Side-chain replacements in a minibinder against a HEPN domain-containing protein

The target was a HEPN domain-containing protein from Comamonadaceae.

Target sequence: MDDFRDAAKRHLDDAQLLFTHTPQRLANASHLFGLSAECSLKAIAKYLTHTAHFGGRNGHIPGLFSELKNVSPAMAGNAALAEKIVALEPQFAHWNVNQRYTPQDRFTTAKTTQECTGAHDAYRLMTNCLGGLA

Starting binder sequence: SKKISDEELESFLDLTSGLFELMAGGDKENLKIAIEILKQAIEANKDNEFFKRNYSSILELAEKALKEN

Predicted starting complex, target first:
Amino acid sequence: MDDFRDAAKRHLDDAQLLFTHTPQRLANASHLFGLSAECSLKAIAKYLTHTAHFGGRNGHIPGLFSELKNVSPAMAGNAALAEKIVALEPQFAHWNVNQRYTPQDRFTTAKTTQECTGAHDAYRLMTNCLGGLA
Amino acid sequence: SKKISDEELESFLDLTSGLFELMAGGDKENLKIAIEILKQAIEANKDNEFFKRNYSSILELAEKALKEN
Repeated sequence: MDDFRDAAKRHLDDAQLLFTHTPQRLANASHLFGLSAECSLKAIAKYLTHTAHFGGRNGHIPGLFSELKNVSPAMAGNAALAEKIVALEPQFAHWNVNQRYTPQDRFTTAKTTQECTGAHDAYRLMTNCLGGLA
Repeated sequence: SKKISDEELESFLDLTSGLFELMAGGDKENLKIAIEILKQAIEANKDNEFFKRNYSSILELAEKALKEN
């Protein structure tokens, strides 16, 4: 059984270890920050819709953000949440799941820092939305 | 070798969250404000290579965005 809350935390913690390592492990940190953010967003979407299923292209960033924008009836009841989700999208503007095949030297501190901040913001948003209970 | 405390990292994440929010709309005056804050953060952290490098990377993004507006 999928547990998006648990997966979001696990990926975030591992990404943070790689990001704060000396030297920084930017490629895998970036990958795990994006996966953590996906899990946080899926947890929110499941909470809002009760039956959300994500697969294929819309199961990953960037398509996942497009899918979340399409749940507008559920978001209309929580404008503050919707605004915060929209604010997350730019932080992953250069993230794609296929980057797991990209050479290490293409990953920059700037890109990965933005994704680090975005993944933490997404996780906080998810925990605030779902509360502290598993 | 851990170079940063949990409190320092939390402060970094809180500040960068606010900075990315401030920068997100592309407003020229907001970008100038973000650039000023980043320059101060870099100076305040000049003896910490991790924070200096990471704040500098955000400054680069803000300066690029300002040029494009």

All structures and binding outcomes described here were computed, and none was measured.

The first variant was E10N/N30D/N54V. Binder E10 had grazed target R124, binder N30 had no steady partner, and binder N54, on helix 3, had hydrogen-bonded to target T113. With these replacements in place, predicted binding fell, and the starting design remained the current lead. No reliable bound arrangement emerged, and the loss could not be assigned to any one change.

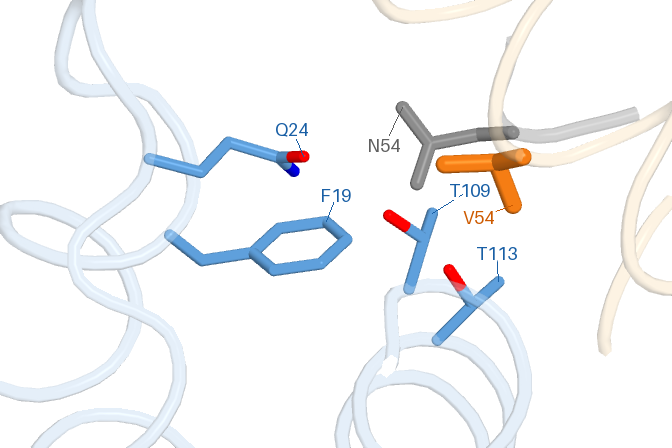
N54V overlaid on the earlier pose, with the old side chain gray, the new one orange, and target F19, Q24, T109 and T113 blue. Throughout, dashed lines are the polar contacts of just the one model drawn; the description keeps to bonds found in a majority of the models.

I4L/L13S/S57T altered binder residues that had rested against target T20, H120 and the T109–A110 pair, respectively. This variant's modelled hold was far weaker, and its placement was uncertain. A small polar serine probably covered the histidine ring poorly, although the other replacements may have contributed.

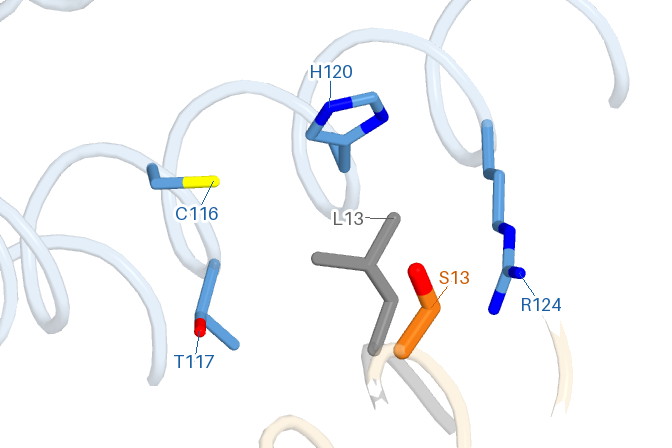
L13S overlaid on the earlier pose, near target C116, T117, H120 and R124.

R53N shortened a helix 3 arginine that had hydrogen-bonded to target Q24 and lain against both Q24 and T109. Predicted binding after this replacement was greatly reduced. The complex was poorly defined, suggesting that, among these neighbours, asparagine could not substitute for the long arginine.

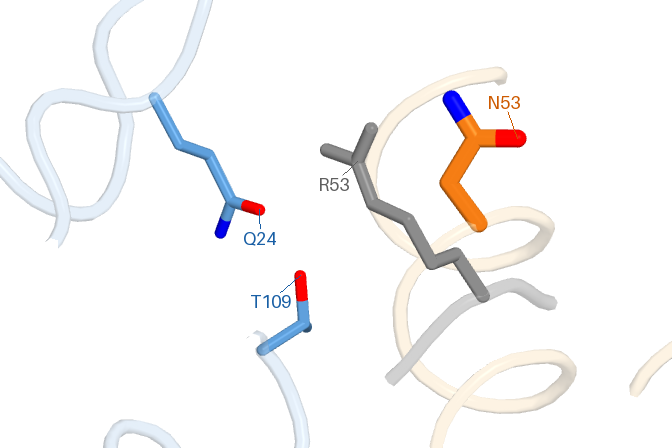
R53N with target Q24 and T109.

L9H replaced a helix 1 leucine that had leaned on target Q16. With histidine in place, computed binding fell sharply, leaving no dependable docking position. The site may have required a more hydrophobic side chain than the polar imidazole.

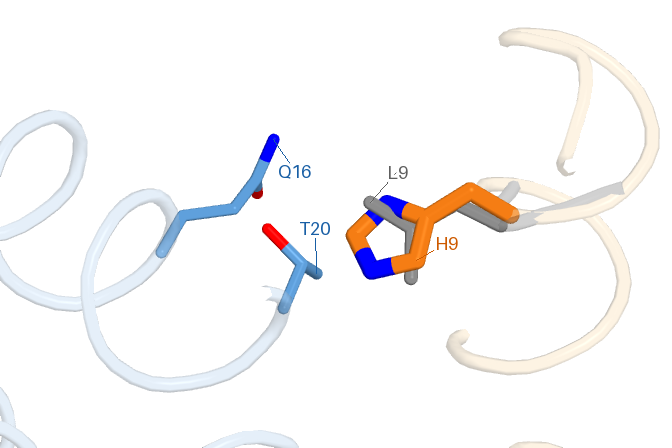
L9H overlaid on the earlier pose, beside target Q16 and T20.

D14E lengthened the helix 1 acid that had formed a salt bridge with target R124. In this variant, the binder's predicted hold was much weaker, and it could not be placed with confidence. Since the charge was conserved, the position of the carboxylate probably mattered.

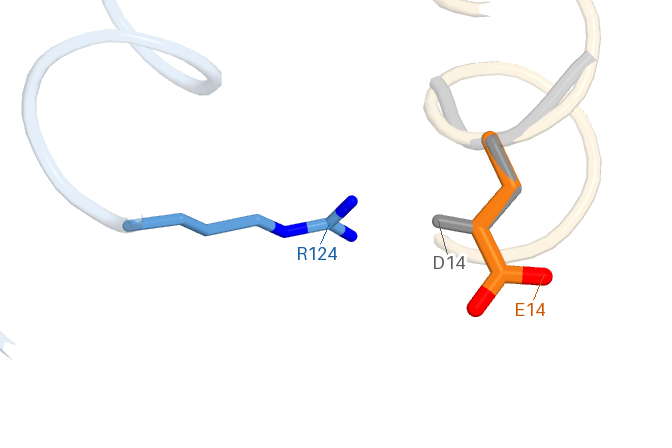
D14E overlaid on the earlier pose, with target R124.

In L13Q/F20Q/R53W, the original leucine had touched target H120, the phenylalanine target Q114 and T117, and the arginine target Q24 and T109. Expected binding after these changes was much reduced, with no trustworthy interface to inspect. Two polar amides plausibly eroded the nonpolar face of helix 1, but their effect was inseparable from the tryptophan's.

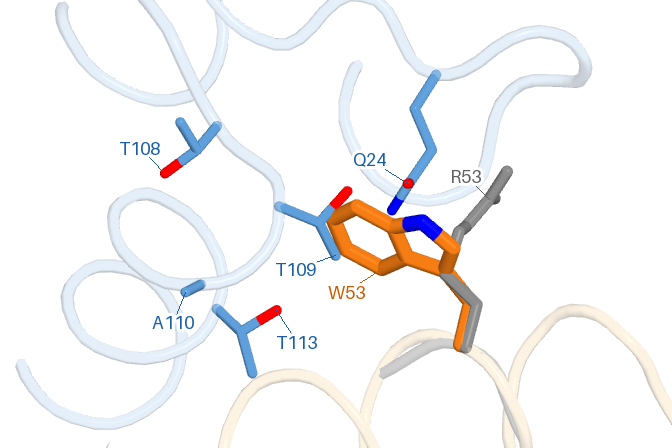
R53W overlaid on the earlier pose, near target Q24, T109, A110 and T113.

L9H/E10L/D14L changed the helix 1 residues that had met target Q16, brushed target R124 and paired with that arginine's charge, respectively. With all three in place, predicted binding dropped steeply, and the bound geometry was unresolved. L9H had already been costly alone, and removing both acids near the arginine may have added to the cost.

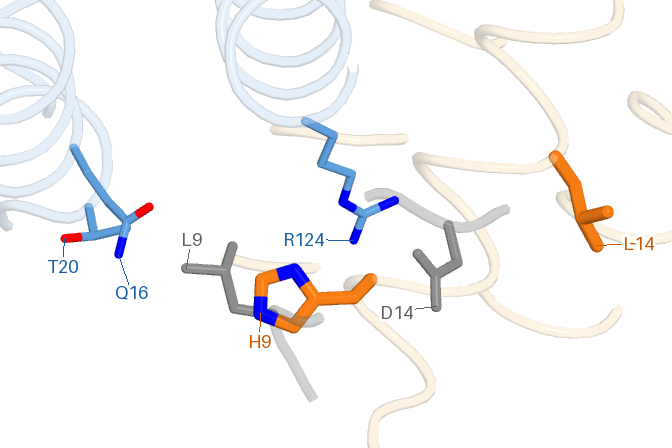
L9H and D14L overlaid on the earlier pose, with target Q16, T20 and R124.

R53N/N54V/S57G lay entirely on helix 3. The arginine had hydrogen-bonded to target Q24 and the asparagine to target T113, while the serine had sat against target T109 and A110. This variant's predicted hold was far stronger, and it became the current lead. Binder V54 now nestled against target F19 and T109, whereas binder N53 and G57 only skimmed target T109 and A110, respectively.

Valine may have supplied nonpolar packing while its smaller neighbours let the helix settle. R53N had been unfavorable alone and N54V had appeared in a weaker variant, so the gain seemed to depend on context, and no single replacement could be credited.

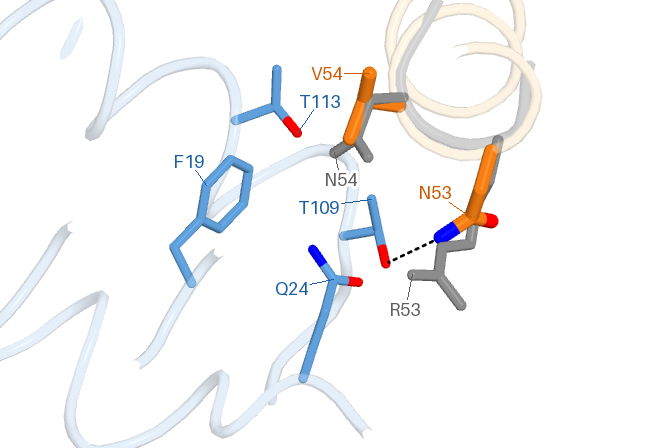
N54V and R53N with target F19, Q24, T109 and T113.

L13G/F50Q removed the leucine facing target H120 and the helix 3 ring that had covered target F19, T20 and Q24. Modelled binding after this pair was greatly reduced relative to the current lead. No convincing complex formed, probably because hydrophobic surface was lost from both contacting helices. Glycine may also have loosened helix 1.

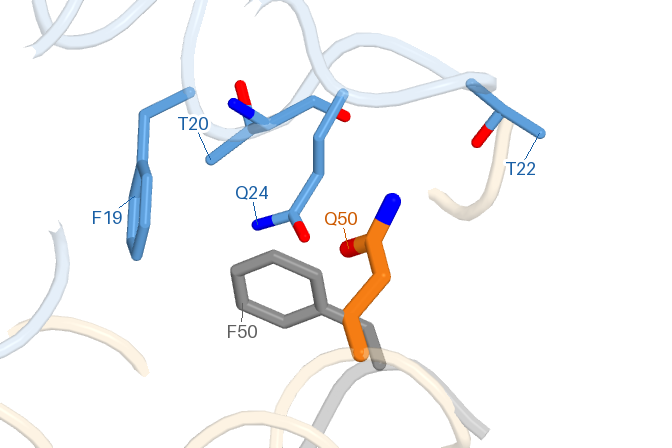
F50Q overlaid on the earlier pose, near target F19, T20 and Q24.

G57M added a long side chain where the binder had just reached target A110. With methionine in place, predicted binding fell a long way. The binder docked differently, and its M57 found no lasting partner, consistent with there being little room at this position in the previous arrangement.

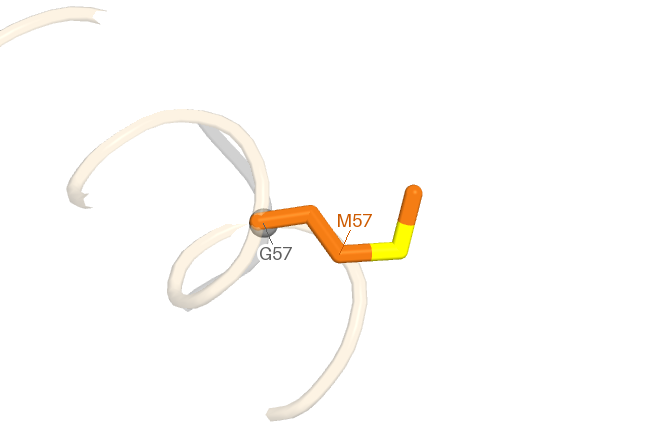
G57M, with the old binder overlaid on the new pose.

F50S exchanged the ring lying over target F19, T20 and Q24 for a small hydroxyl-bearing side chain. The variant's computed hold was far weaker, and no secure placement was found. This single replacement isolated position 50, suggesting that its broad nonpolar surface anchored helix 3.

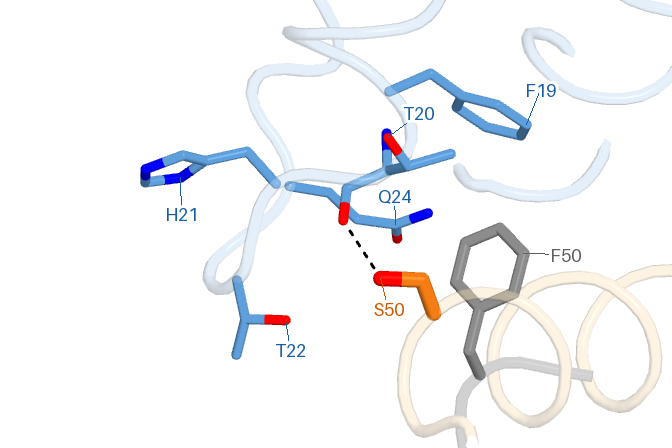
F50S with target F19, T20 and Q24.

L13S/V54W replaced the leucine on target H120 and the valine against target F19 and T109. Predicted binding afterward was severely reduced, and the new contacts could not be established. Tryptophan may have been too large for the valine's site, though L13S had also featured in an earlier large loss.

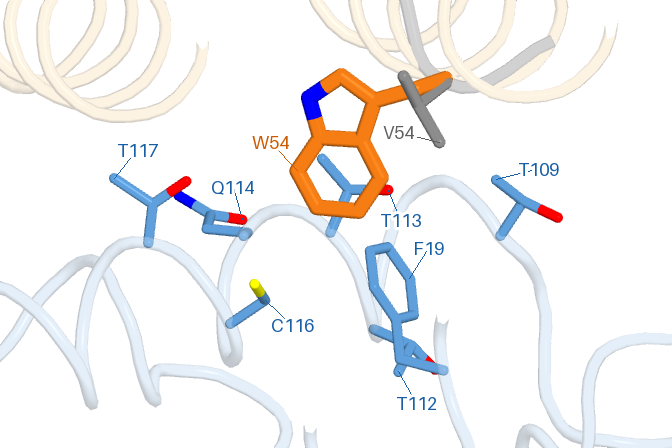
V54W overlaid on the earlier pose, near target F19, T109, T113 and C116.

D14E/A24Y changed the aspartate paired with target R124 and a binder loop alanine that had no regular contact. With both in place, expected binding declined sharply. Binder Y24 reached target P90 and binder E10 took up a salt bridge with target R124, but binder E14 had no steady partner and binder F20 lost its contact with target Q91. As with D14E alone, glutamate appeared unable to do the shorter acid's job.

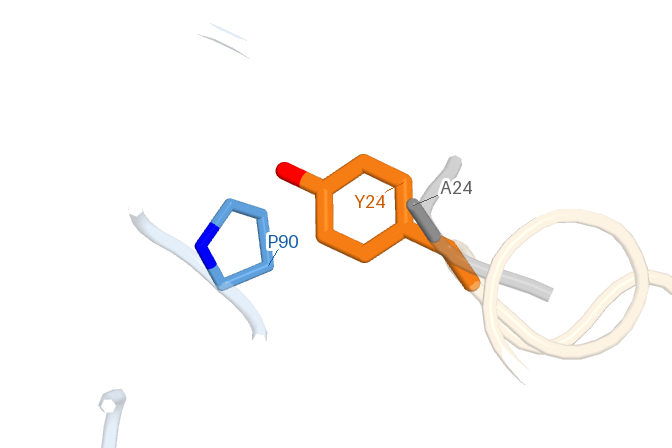
A24Y with target P90.

L13F/S17R enlarged two helix 1 residues, the leucine against target H120 and the serine hydrogen-bonded to target D121. In this variant, the modelled hold was much weaker. Binder F13 spread over target C116, T117 and H120, and binder R17 formed a salt bridge with target D121 but lay near the positive target R124. That arginine switched partners from binder D14 to E10. Binder F12 gained target F19, binder T16 shifted its packing from target T117 to T113, and binder F20 left target Q91. Charge repulsion and this rearrangement may have outweighed the added contacts.

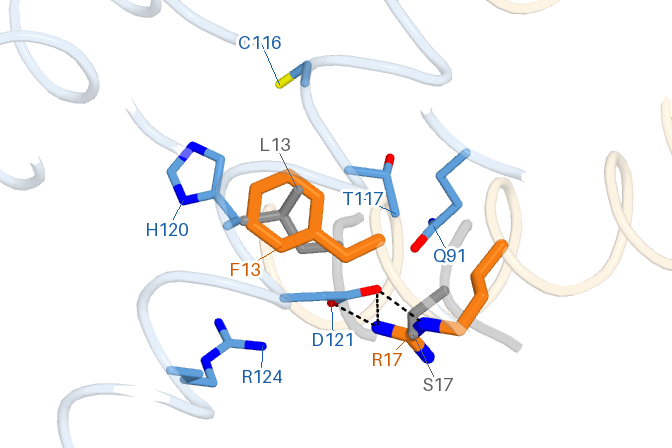
L13F and S17R with target C116, T117, H120, D121 and R124.

E10N/L61M replaced a glutamate with no steady contact in the current lead and a helix 3 leucine resting on target A110. Predicted binding after these replacements improved, and both were carried forward. Binder N10 hydrogen-bonded to target R124, which binder L13 now touched too, while binder M61 reached target Q114 as well as A110. Either the amide's hydrogen bond or methionine's flexible reach could have helped.

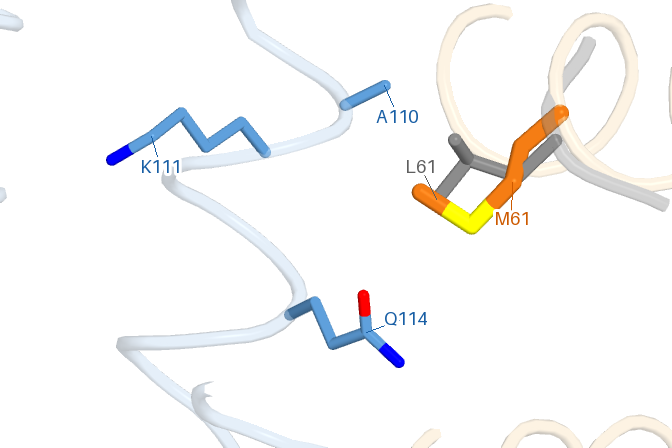
L61M with target A110, K111 and Q114.

I4L/F50R altered the binder loop residue on target T20 and the ring then lying against target F19 and T20. With this pair in place, computed binding fell far below that of the current lead, and the docking was indeterminate. A charged side chain probably suited the target's aromatic patch poorly, although I4L was never tested alone.

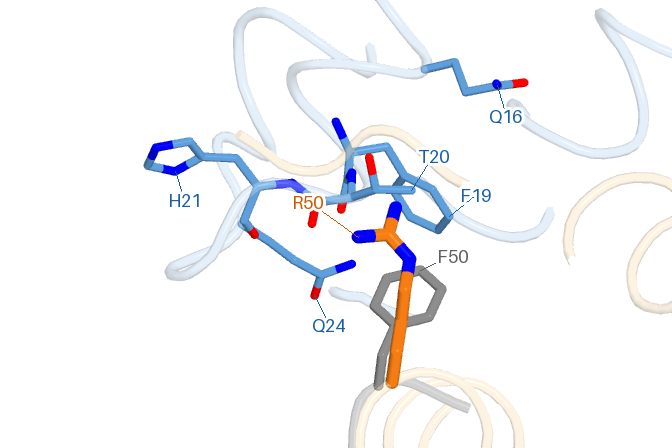
F50R overlaid on the earlier pose, near target Q16, F19, T20 and Q24.

In S1H/F20Q/N53G, the terminal serine had lacked a stable partner, the phenylalanine had spanned target Q91, T113, Q114 and T117, and the asparagine had by now hydrogen-bonded to target Q24. The variant's predicted hold was far weaker, with no well-defined complex. Losing the broad ring was a plausible cause, as was losing the hydrogen bond.

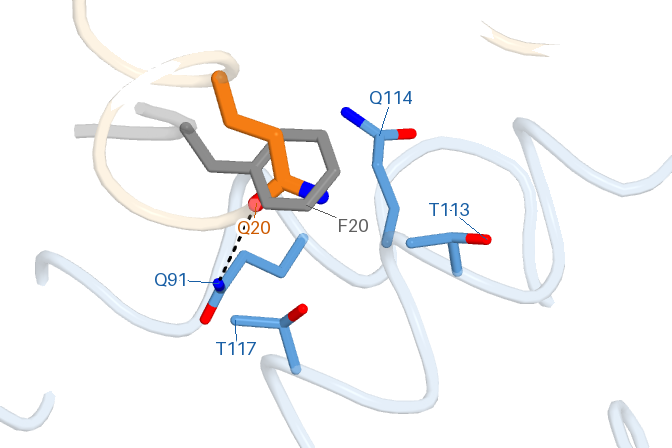
F20Q with target Q91, T113, Q114 and T117.

I4N/F50M/N53T changed the isoleucine on target T20, the phenylalanine on target F19 and T20, and the asparagine bonded to target Q24. Modelled binding after these changes was greatly reduced. The binder adopted another orientation, in which none of the new residues kept a steady contact. Altering all three together probably released this patch of the target.

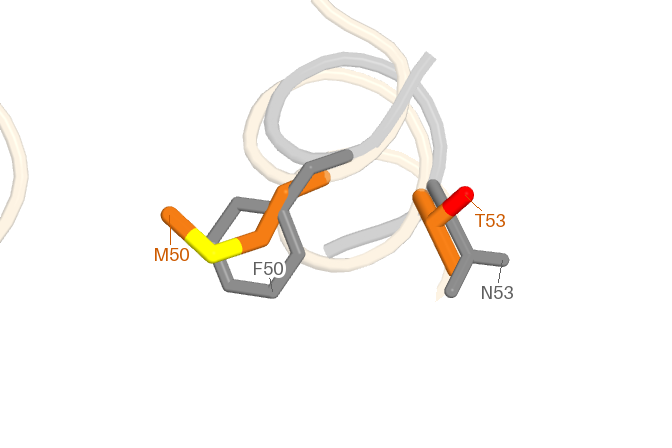
F50M and N53T, with the old binder overlaid on the new pose.

L9F replaced the helix 1 leucine that had touched target Q16. With phenylalanine in place, predicted binding rose, and the variant became the current lead. Binder F9 contacted target Q16, F19, T20, C116 and H120. Binder F12 also gained target F19 and T113, and binder F50 regained target Q24, although binder N10 and L13 both parted from target R124. A large nonpolar ring apparently filled a site that leucine had only partly occupied and that polar histidine had not suited.

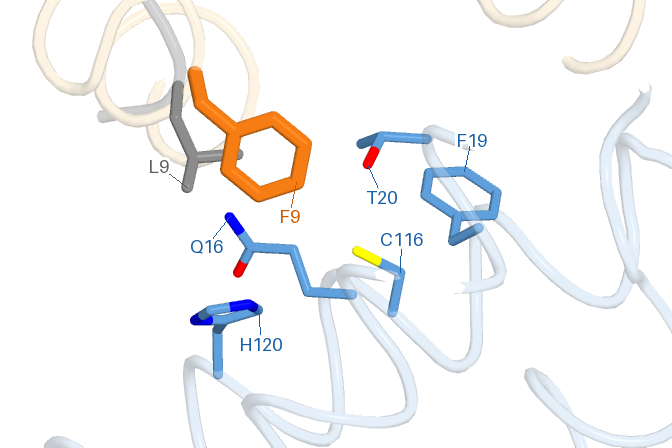
L9F with target Q16, F19, T20, C116 and H120.

The best design overall carried L9F/E10N/R53N/N54V/S57G/L61M. It had a confidently modelled interface and was predicted to bind far better than the starting design.

Final binder sequence: SKKISDEEFNSFLDLTSGLFELMAGGDKENLKIAIEILKQAIEANKDNEFFKNVYSGILEMAEKALKEN

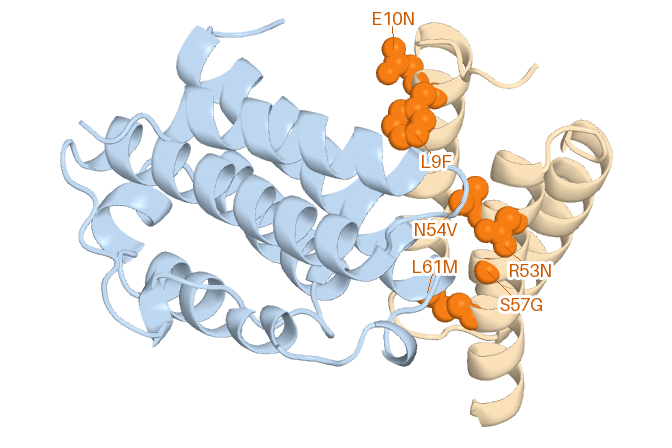
The final complex, with the target pale blue, the binder pale orange, and side chains that differ from the start as orange spheres.

The predictions favored a largely hydrophobic face built from binder helices 1 and 3. Binder F9, F12, F50 and V54 gathered around target F19, and single replacements gave the clearest support for phenylalanine at positions 9 and 50. Binder L13 covered target H120, and binder F20 lay across target Q91, T113, Q114 and T117, though both were only ever changed alongside other residues. Binder I4, I58 and M61 extended the packing to target T20, T113 and A110, respectively.

The favored polar contacts came from short side chains: binder D14 paired with target R124, and binder T16, S17 and N53 hydrogen-bonded to target T117, D121 and Q24, respectively. On helix 3, the predictions preferred N53, V54 and G57 as a set. They disfavored polar residues at binder positions 9 and 50, a longer acid at 14 and a long side chain at 57. On the less direct evidence of combined replacements, they also argued against giving up binder L13 or F20, putting tryptophan at 54, or bringing a positive charge close to target R124.